The surface this binder covered was a broad, largely hydrophobic stretch of an MqnA/MqnD/SBP family protein from Campylobacter, possibly a single domain of it. Helices and loops supplied aromatic and aliphatic side chains, and a short strand offered an exposed backbone edge.

The target sequence: RYKKVSLGIIAKGDVKSVLVRKGTAARPDPASASSNALAEVLGLEGEVLIGDRALKAYLREGEEAFYDLGRAWRERTGLPFVFGRFSCVKGRGAYERLAREFLRANVKIPNYILAKYAQTRGISVDDIKWYLKFISYEIGAKEQKALRIFFKEVRKNGRTAKLLARGER

The starting design, a 72-residue minibinder: QEKRSGTVFYNEKGEPVSAISFVEDDNGNHTATILDSKEAIENFIKRMKAEGIKLDKFSLKYSHFLLFLLFF

A model of the two together, with the target as the first chain:
């Protein structure tokens, strides 16, 4: 049984790494059931792209080729979207203390780490830094409300609820 | 003068795979530095031990903390 920690991957608006390509046939991304579910909840038809593949496509093809699912959720609901949530089997108190220390700190990622990910992922250091500006990590009241609304909408769609039940985060 | 703490994340084999170094300076500035190379983590652990600072230790069963923060 997993216990939830108040740390996640949140977009308060744009997410840039979770997209639907406009003008294409619906095609889920096997790497993220939650992103596929979000596209269905929002009624956005097209190829779903997540992660490095989405960022590369966005940078190559431009904003107008895609629906940004963080933006679309925000426009629909006025709320942030929680794309992932940190959880643990035990030791939640220690993880919550870690989360609080992380959230109040100015987080520095050493350049060698950024360069490593840039080279292995094919995304420049500057683009990684740009992307990270869209990402928040704290799960507060608005994020909790967004989660409740999202799962309510997902339950109305049995196929997507089945995929989420298989442990997609 | 400075307040130092940190956390080390271990895989299932007991090997360190990432760490976070926390420093609060005399002006109250809080900095968290991500460490993900074996050398950087080992140097960090050695330094904290020499200073008598105990580190929090976490086992990651299913996701690397750095990957959780940067990409999903």
């Amino acid at each position: 049984r997993y216990k939830k920690v108040s740390l996640g991957i949140i977009a308060k608006g744009d997410v840039k790494s979770v997209l639907v390509r406009k003008g294409t046939a619906a095609r889920p991304d096997p790497a993220s059931a939650s992103s596929n579910a979000l596209a269905e909840v929002l009624g956005l038809e097209g190829e779903v792209l997540i992660g490095d593949r989405a960022l590369k496509a966005y940078l190559r093809e431009g904003e107008e080729a895609f629906y940004d699912l963080g933006r679309a959720w925000r426009e629909r609901t006025g709320l942030p979207f929680v794309f992932g949530r940190f959880s643990c089997v035990k030791g939640r108190g220690a993880y919550e203390r870690l989360a609080r220390e992380f959230l109040r700190a100015n987080v520095k990622i050493p350049n060698y780490i950024l360069a490593k990910y840039a080279q292995t992922r094919g995304i420049s250091v500057d683009d990684i830094k740009w992307y990270l500006k869209f990402i928040s990590y704290e799960i507060g009241a608005k994020e909790q409300k967004a989660l409740r609304i999202f799962f309510k909408e997902v339950r109305k769609n049995g196929r997507t609820a089945k995929l989420l039940a298989r442990g997609e985060r | 003068q400075e307040k130092r703490s940190g956390t080390v994340f271990y895989n299932e084999k007991g090997e360190p795979v990432s760490a976070i170094s926390f420093v609060e300076d005399d002006n109250g500035n809080h900095t968290a530095t991500i460490l993900d190379s074996k050398e950087a983590i080992e140097n960090f652990i050695k330094r904290m031990k020499a200073e008598g600072i105990k580190l929090d230790k976490f086992s990651l069963k299913y996701s690397h903390f750095l990957l959780f923060l940067l990409f999903f």

The binder paired its third strand with the target's Asn106 to Lys108, laid its sheet against the helix carrying Leu98 and Phe102, and reached further hydrophobic residues with its second helix and tail. All structures and binding changes described here were predicted by computer, and none was observed experimentally. Each mutant was made from, and compared with, the best design so far, called the incumbent. Mutations always refer to the binder.

The mutant p.Phe22Ile/p.Leu67Met was predicted to be strongly deleterious. Phe22, on the binder's second strand, had rested against the target's Leu98, Glu101 and Phe102, while Leu67 in the second helix only grazed the target's Arg121. The mutant could not be placed reliably. Losing the broad ring seemed the likelier cause, though this pair could not separate the two changes.

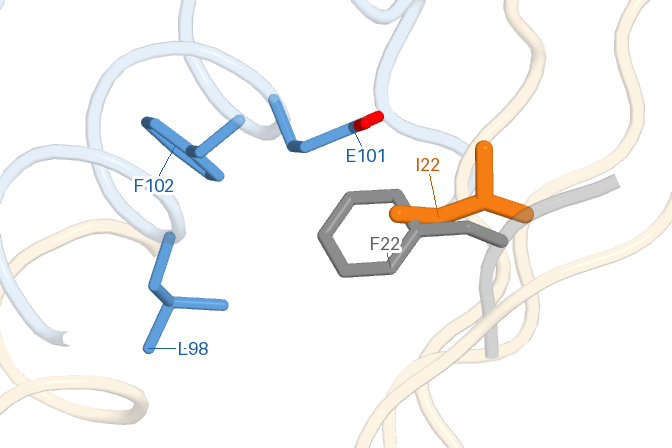
The p.Phe22Ile site beside target Leu98, Glu101 and Phe102, with the old side chain in gray, the new in orange and target residues in blue. Throughout, dashed lines are the polar contacts of just the one model drawn; the description keeps to bonds found in a majority of the models.

For p.Phe9Leu/p.Leu69Ile, the prediction was deleterious. The binder's Phe9, on the first strand, had touched the target's Leu98. Its Leu69, in the second helix, had met the target's Phe102 and Tyr137 and hydrogen-bonded to the latter through its backbone. Both replacements were hydrophobic, yet the binding geometry became uncertain, suggesting that shape mattered at one site or both.

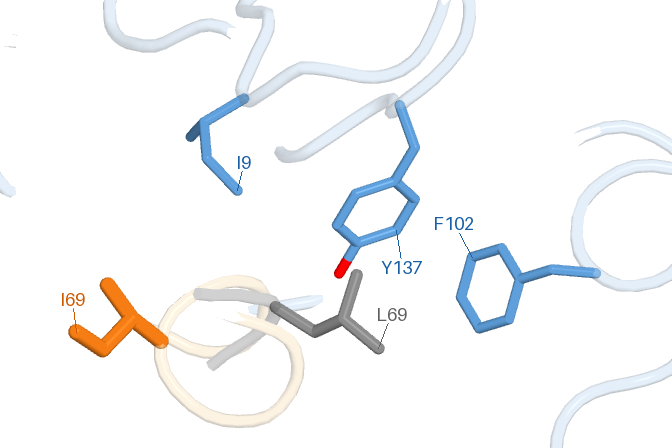
The p.Leu69Ile change, overlaid on the earlier pose, with target Ile9, Phe102 and Tyr137.

The pair p.Ile34Leu/p.Ala40Pro was predicted to be beneficial and became the incumbent. On the binder's third strand, Leu34 kept the backbone bond to the target's Lys108 and the contact with Val107, but lost Ile113. In its first helix, Pro40 settled against the target's Tyr112, which alanine had scarcely reached. Elsewhere, binder Asp36 gained a backbone hydrogen bond to target Lys116, and binder Ser63 engaged target Cys88 and Tyr95. Proline often sits well against aromatic rings, but neither mutation was tested alone.

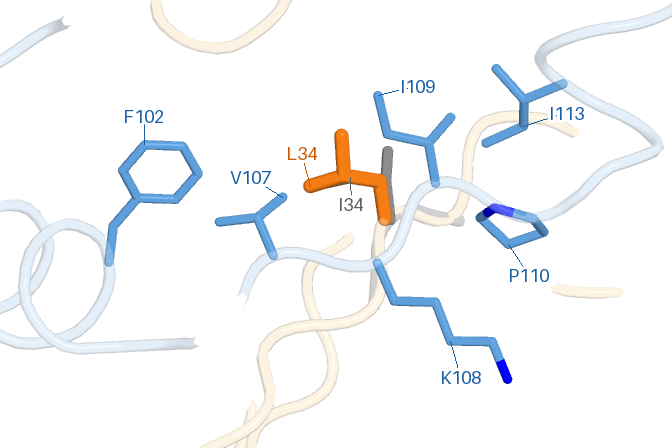
The p.Ile34Leu site among target Phe102, Val107, Lys108, Ile109, Pro110 and Ile113.

On its own, p.Phe22His was predicted to be strongly deleterious. The phenyl ring's contacts with the target's Leu98, Glu101 and Phe102 gave way to a complex with no dependable arrangement. Histidine is also flat and aromatic, but its smaller, more polar ring was probably a poor cover for this patch.

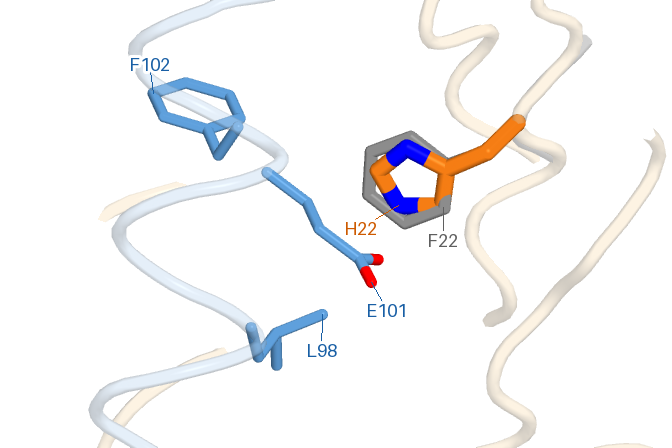
The p.Phe22His site with target Leu98, Glu101 and Phe102.

A strongly deleterious prediction followed for p.Phe22Met/p.Leu69Lys, which also left the binder's position unresolved. Methionine replaced the rigid ring over the target's Leu98 and Phe102 with a flexible chain. Lysine brought a charge to where leucine had lain against the target's Tyr137. Either could have been responsible.

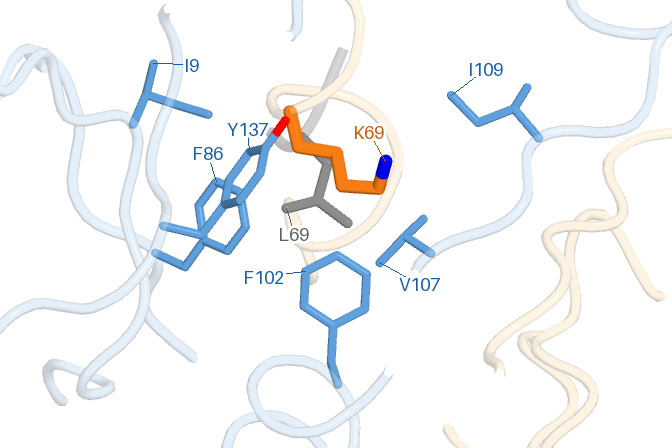
The p.Leu69Lys site with target Ile9, Phe86, Phe102, Val107, Ile109 and Tyr137.

The mutant p.Phe65Val/p.Leu69Met, with both changes in the second helix, was predicted to be highly deleterious. The binder's Phe65 had spanned the target's Leu7, Phe86 and Leu98, and its Leu69 had touched Tyr137. No trustworthy complex emerged. Valine is much shorter than phenylalanine and less suited to helices, although methionine may have shared the blame.

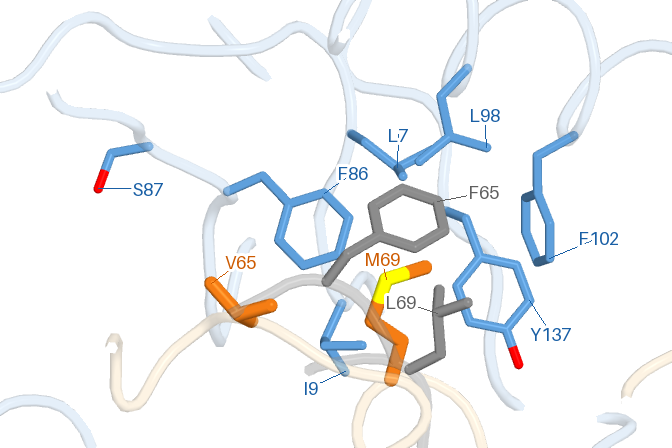
The p.Phe65Val and p.Leu69Met sites with target Leu7, Ile9, Phe86, Ser87, Leu98, Phe102 and Tyr137.

The single mutation p.Phe9Tyr was predicted to be severely deleterious. The original ring had leaned on the target's Leu98, and one added hydroxyl was enough to leave the docking uncertain. Perhaps the site had neither room nor a hydrogen-bonding partner for it, or perhaps the binder's own core was disturbed.

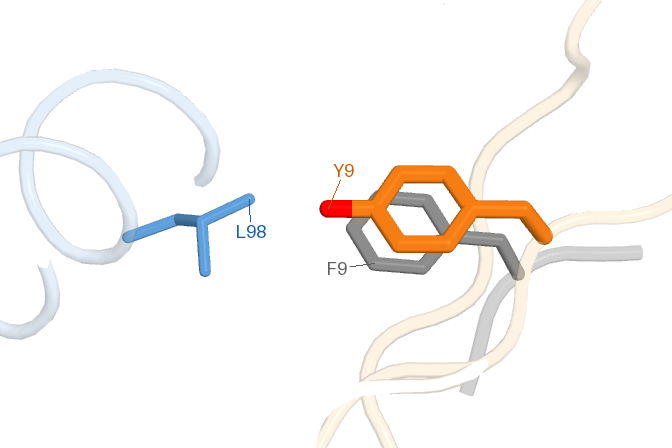
The p.Phe9Tyr site beside target Leu98.

With p.Phe9Ala/p.Leu69Phe, the predicted effect was strongly deleterious. Alanine removed the ring next to the target's Leu98, while phenylalanine added bulk beside its Tyr137, and the binder found no convincing placement. A cavity at one site or crowding at the other was plausible. Every mutant involving Leu69 carried a second change, so its own tolerance remained unknown.

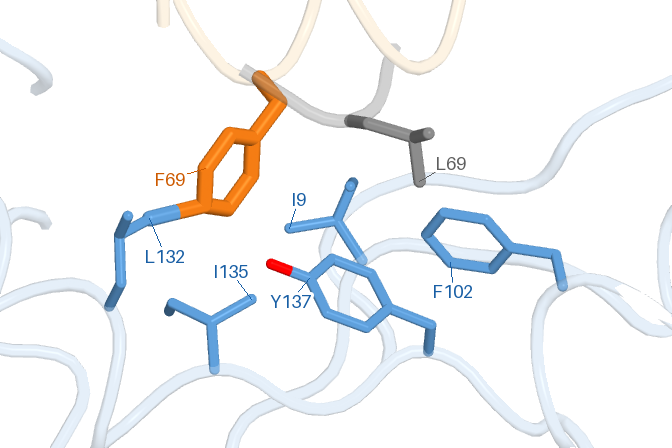
The p.Leu69Phe site with target Ile9, Phe102, Leu132, Ile135 and Tyr137.

The mutation p.His30Lys, on the third strand, was predicted to be neutral, and the incumbent stayed. Lysine gave up histidine's contact with the target's Arg104 and formed a salt bridge with Glu101, keeping the Ala105 contact and the backbone pairing with Asn106. Binder Asp36 lost its backbone bond to target Lys116. The gains and losses may have cancelled, with the preserved strand pairing mattering more than the side chain.

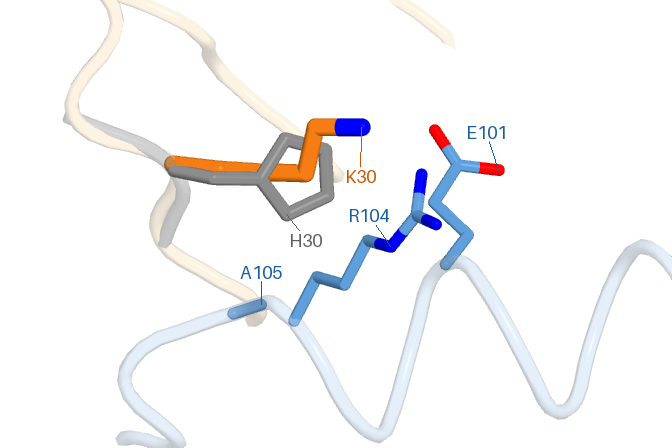
The p.His30Lys site with target Glu101, Arg104 and Ala105.

The combination p.Phe22His/p.Phe72Tyr was predicted to be strongly deleterious. His22 retained the target's Glu101 but lost Leu98 and Phe102. At the binder's tip, Tyr72 retained the target's Val18 but lost Ile9 and Phe83. Binder Pro40 and Tyr62 also shed contacts. Both rings had become more polar and lost hydrophobic partners, but p.Phe22His had fared just as poorly alone, so tyrosine's share was unclear.

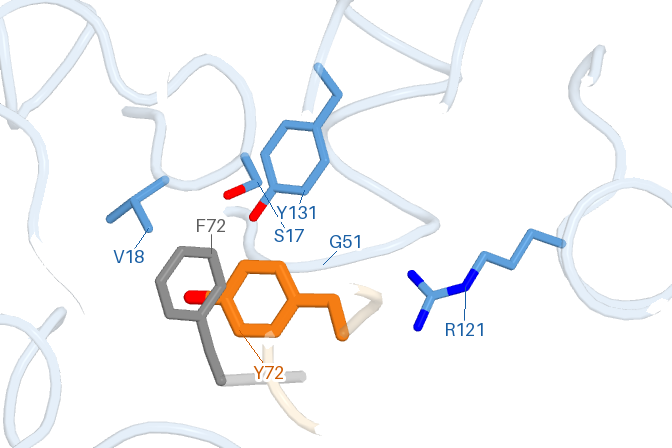
The p.Phe72Tyr site, with the old binder overlaid on the new pose, near target Ser17, Val18, Gly51, Arg121 and Tyr131.

In the loop before the second helix, p.His64Ser was predicted to be beneficial and was carried forward. Histidine had touched the target's Tyr2, whereas serine had no consistent partner. Around it, binder Leu60 reached target Phe86, binder Lys61 hydrogen-bonded to target Tyr2, and binder Phe65 met target Phe102. The binder's Asp36, Ser37 and Tyr62 lost interactions. The smaller residue may have helped indirectly by letting its neighbors settle.

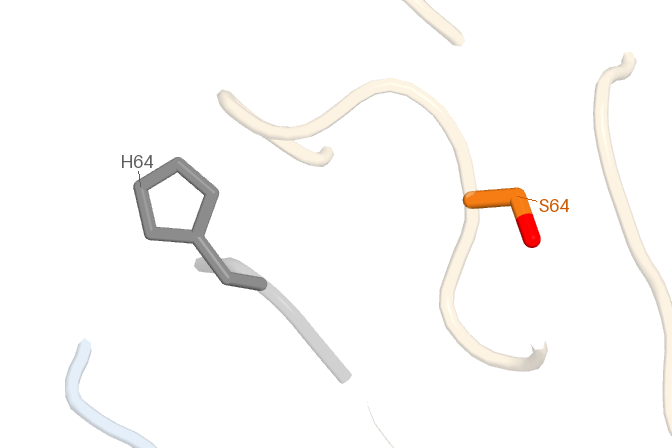
The p.His64Ser site, with the old binder overlaid on the new pose and no target residue near enough to draw.

A neutral result was predicted for p.Glu24Asn/p.Phe68Pro, which was not retained. On the second strand, Asn24 gave up glutamate's salt bridge with the target's Arg104. In the second helix, Pro68 touched the target's Tyr137 in place of the ring's contacts with Gly8, Ile9, Arg85 and Phe86. Binder Leu60 and Leu66 lost contacts too. The contacts did not explain why such losses, and a proline in a helix, were tolerated.

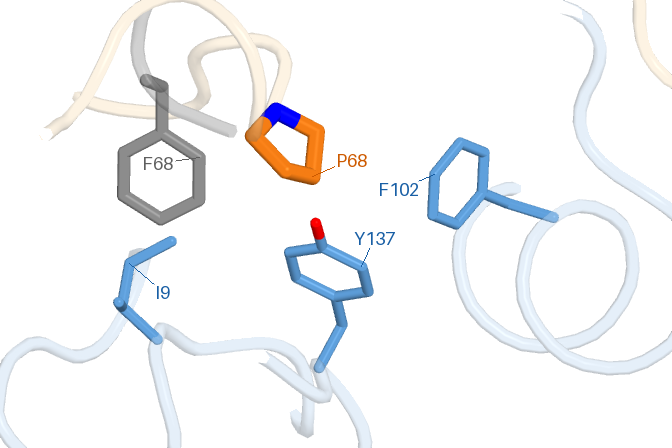
The p.Phe68Pro site, with the old binder overlaid on the new pose, near target Ile9, Phe102 and Tyr137.

The mutant p.Ala32Glu/p.Leu70Gln was predicted to be highly deleterious. Ala32, in the binder's third strand, had made backbone bonds to the target's Asn106 and Lys108, and its Leu70 had nestled against the target's Tyr117 and Leu132. The mutant had no well-defined binding mode. Glutamate may have crowded the strand pairing, or glutamine may have been too polar for its hydrophobic neighbors.

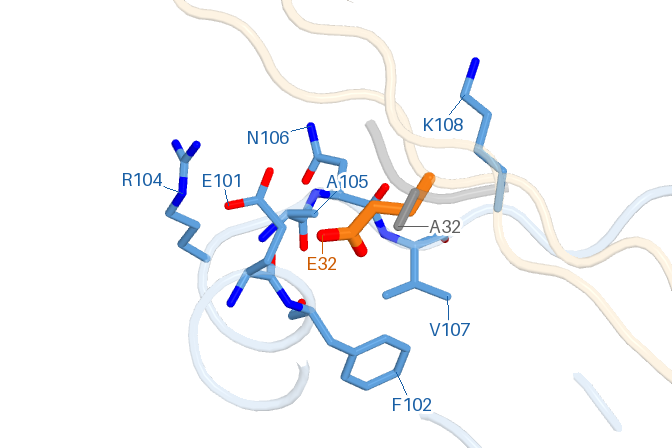
The p.Ala32Glu change, overlaid on the earlier pose, with target Glu101, Phe102 and Arg104 through Lys108.

The prediction for p.Ser59Ile/p.Ser63Pro was beneficial, making it the new incumbent. On the fourth strand, Ile59 kept serine's backbone bond to the target's Tyr95, while loop position 63 had no lasting target contact before or after. Binder Asp36 and Ser64 gained interactions with target Tyr117, and binder Leu66 traded target Ile113 for Ile109. The binder's Lys61 and Phe65 lost their links to target Tyr2 and Phe86, respectively. Isoleucine favors strands and proline stiffens loops, so either might have steadied the binder's shape.

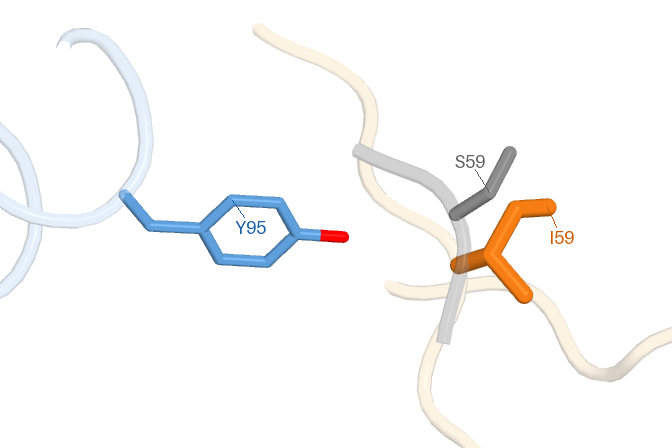
The p.Ser59Ile site beside target Tyr95.

Alone, p.Ala32Ile was predicted to be strongly deleterious. Alanine's backbone had paired with the target's Asn106 and Lys108, but with isoleucine no reliable complex was found. Since isoleucine is hydrophobic and comfortable in strands, size was the likely problem, a reading that also fitted the glutamate mutant.

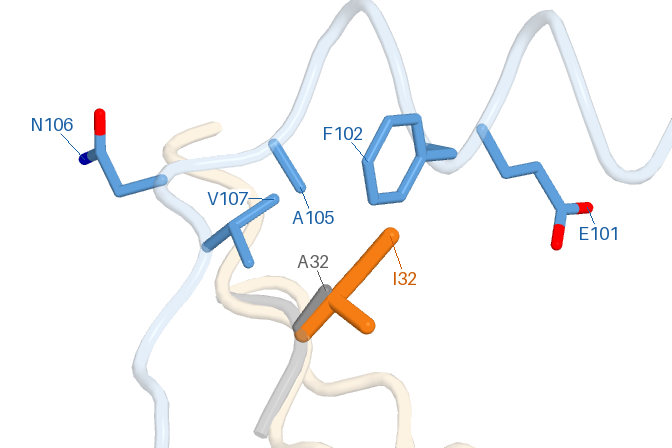
The p.Ala32Ile site with target Glu101, Phe102, Ala105, Asn106 and Val107.

At the end of the second helix, p.Leu70Met was predicted to be beneficial and took over as incumbent. Like leucine, methionine touched the target's Tyr131 and Leu132 and made a backbone bond to Tyr131. Binder Phe9 gained target Phe86, and binder Asp56 gained target Ala94 and a salt bridge with Arg97. The binder's Phe65 and Phe68 lost target Leu7, and its Phe72 lost target Arg121. A flexible chain that stayed nonpolar, unlike glutamine, may have allowed a better overall seating.

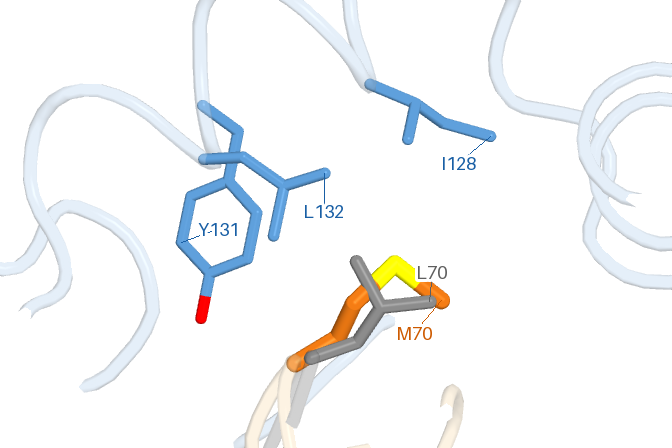
The p.Leu70Met site with target Ile128, Tyr131 and Leu132.

Tested by itself, p.Phe22Ile was predicted to be strongly deleterious. Isoleucine still reached the target's Glu101 but lost Leu98 and Phe102, just as histidine had. Together with the histidine and methionine mutants, this suggested that the site needed a side chain that was broad, flat and nonpolar all at once.

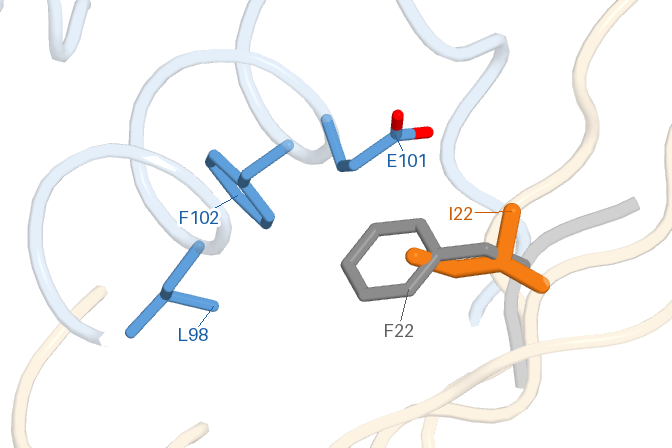
The p.Phe22Ile site with target Leu98, Glu101 and Phe102.

The best design overall carried p.Ile34Leu/p.Ala40Pro/p.Ser59Ile/p.Ser63Pro/p.His64Ser/p.Leu70Met. It was predicted to bind far better than the start, with a confidently modelled interface.

Its sequence: QEKRSGTVFYNEKGEPVSAISFVEDDNGNHTATLLDSKEPIENFIKRMKAEGIKLDKFILKYPSFLLFLMFF

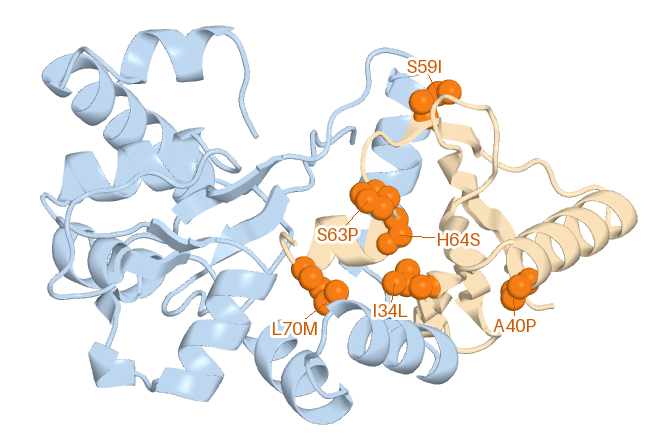
The final complex, with the target in pale blue, the binder in pale orange and side chains that differ from the start as orange spheres.

For this target, the predictions favored phenylalanine at binder positions 9 and 22, together covering the target's Phe86, Leu98 and Phe102. They also favored close backbone pairing of binder residues 30 to 34 with the target's Asn106 to Lys108, with a small alanine at 32 and some freedom at 30.

The favored second helix and tail were hydrophobic, with methionine at 70 against the target's Tyr131 and Leu132. Binder Phe65 and Leu69, both meeting target Phe102, looked worth keeping, though neither was changed alone. Binder Phe58, Phe71 and Phe72 added further nonpolar cover, and Asp36 and Asp56 complemented the target's Lys116 and Arg97. Away from the main hydrophobic contacts, the predictions favored serine at 64 and, as pairs, Leu34 with Pro40 and Ile59 with Pro63.

The changes to avoid, by these predictions, were a smaller or more polar side chain at 22, an added hydroxyl or a lost ring at 9, and extra bulk at 32.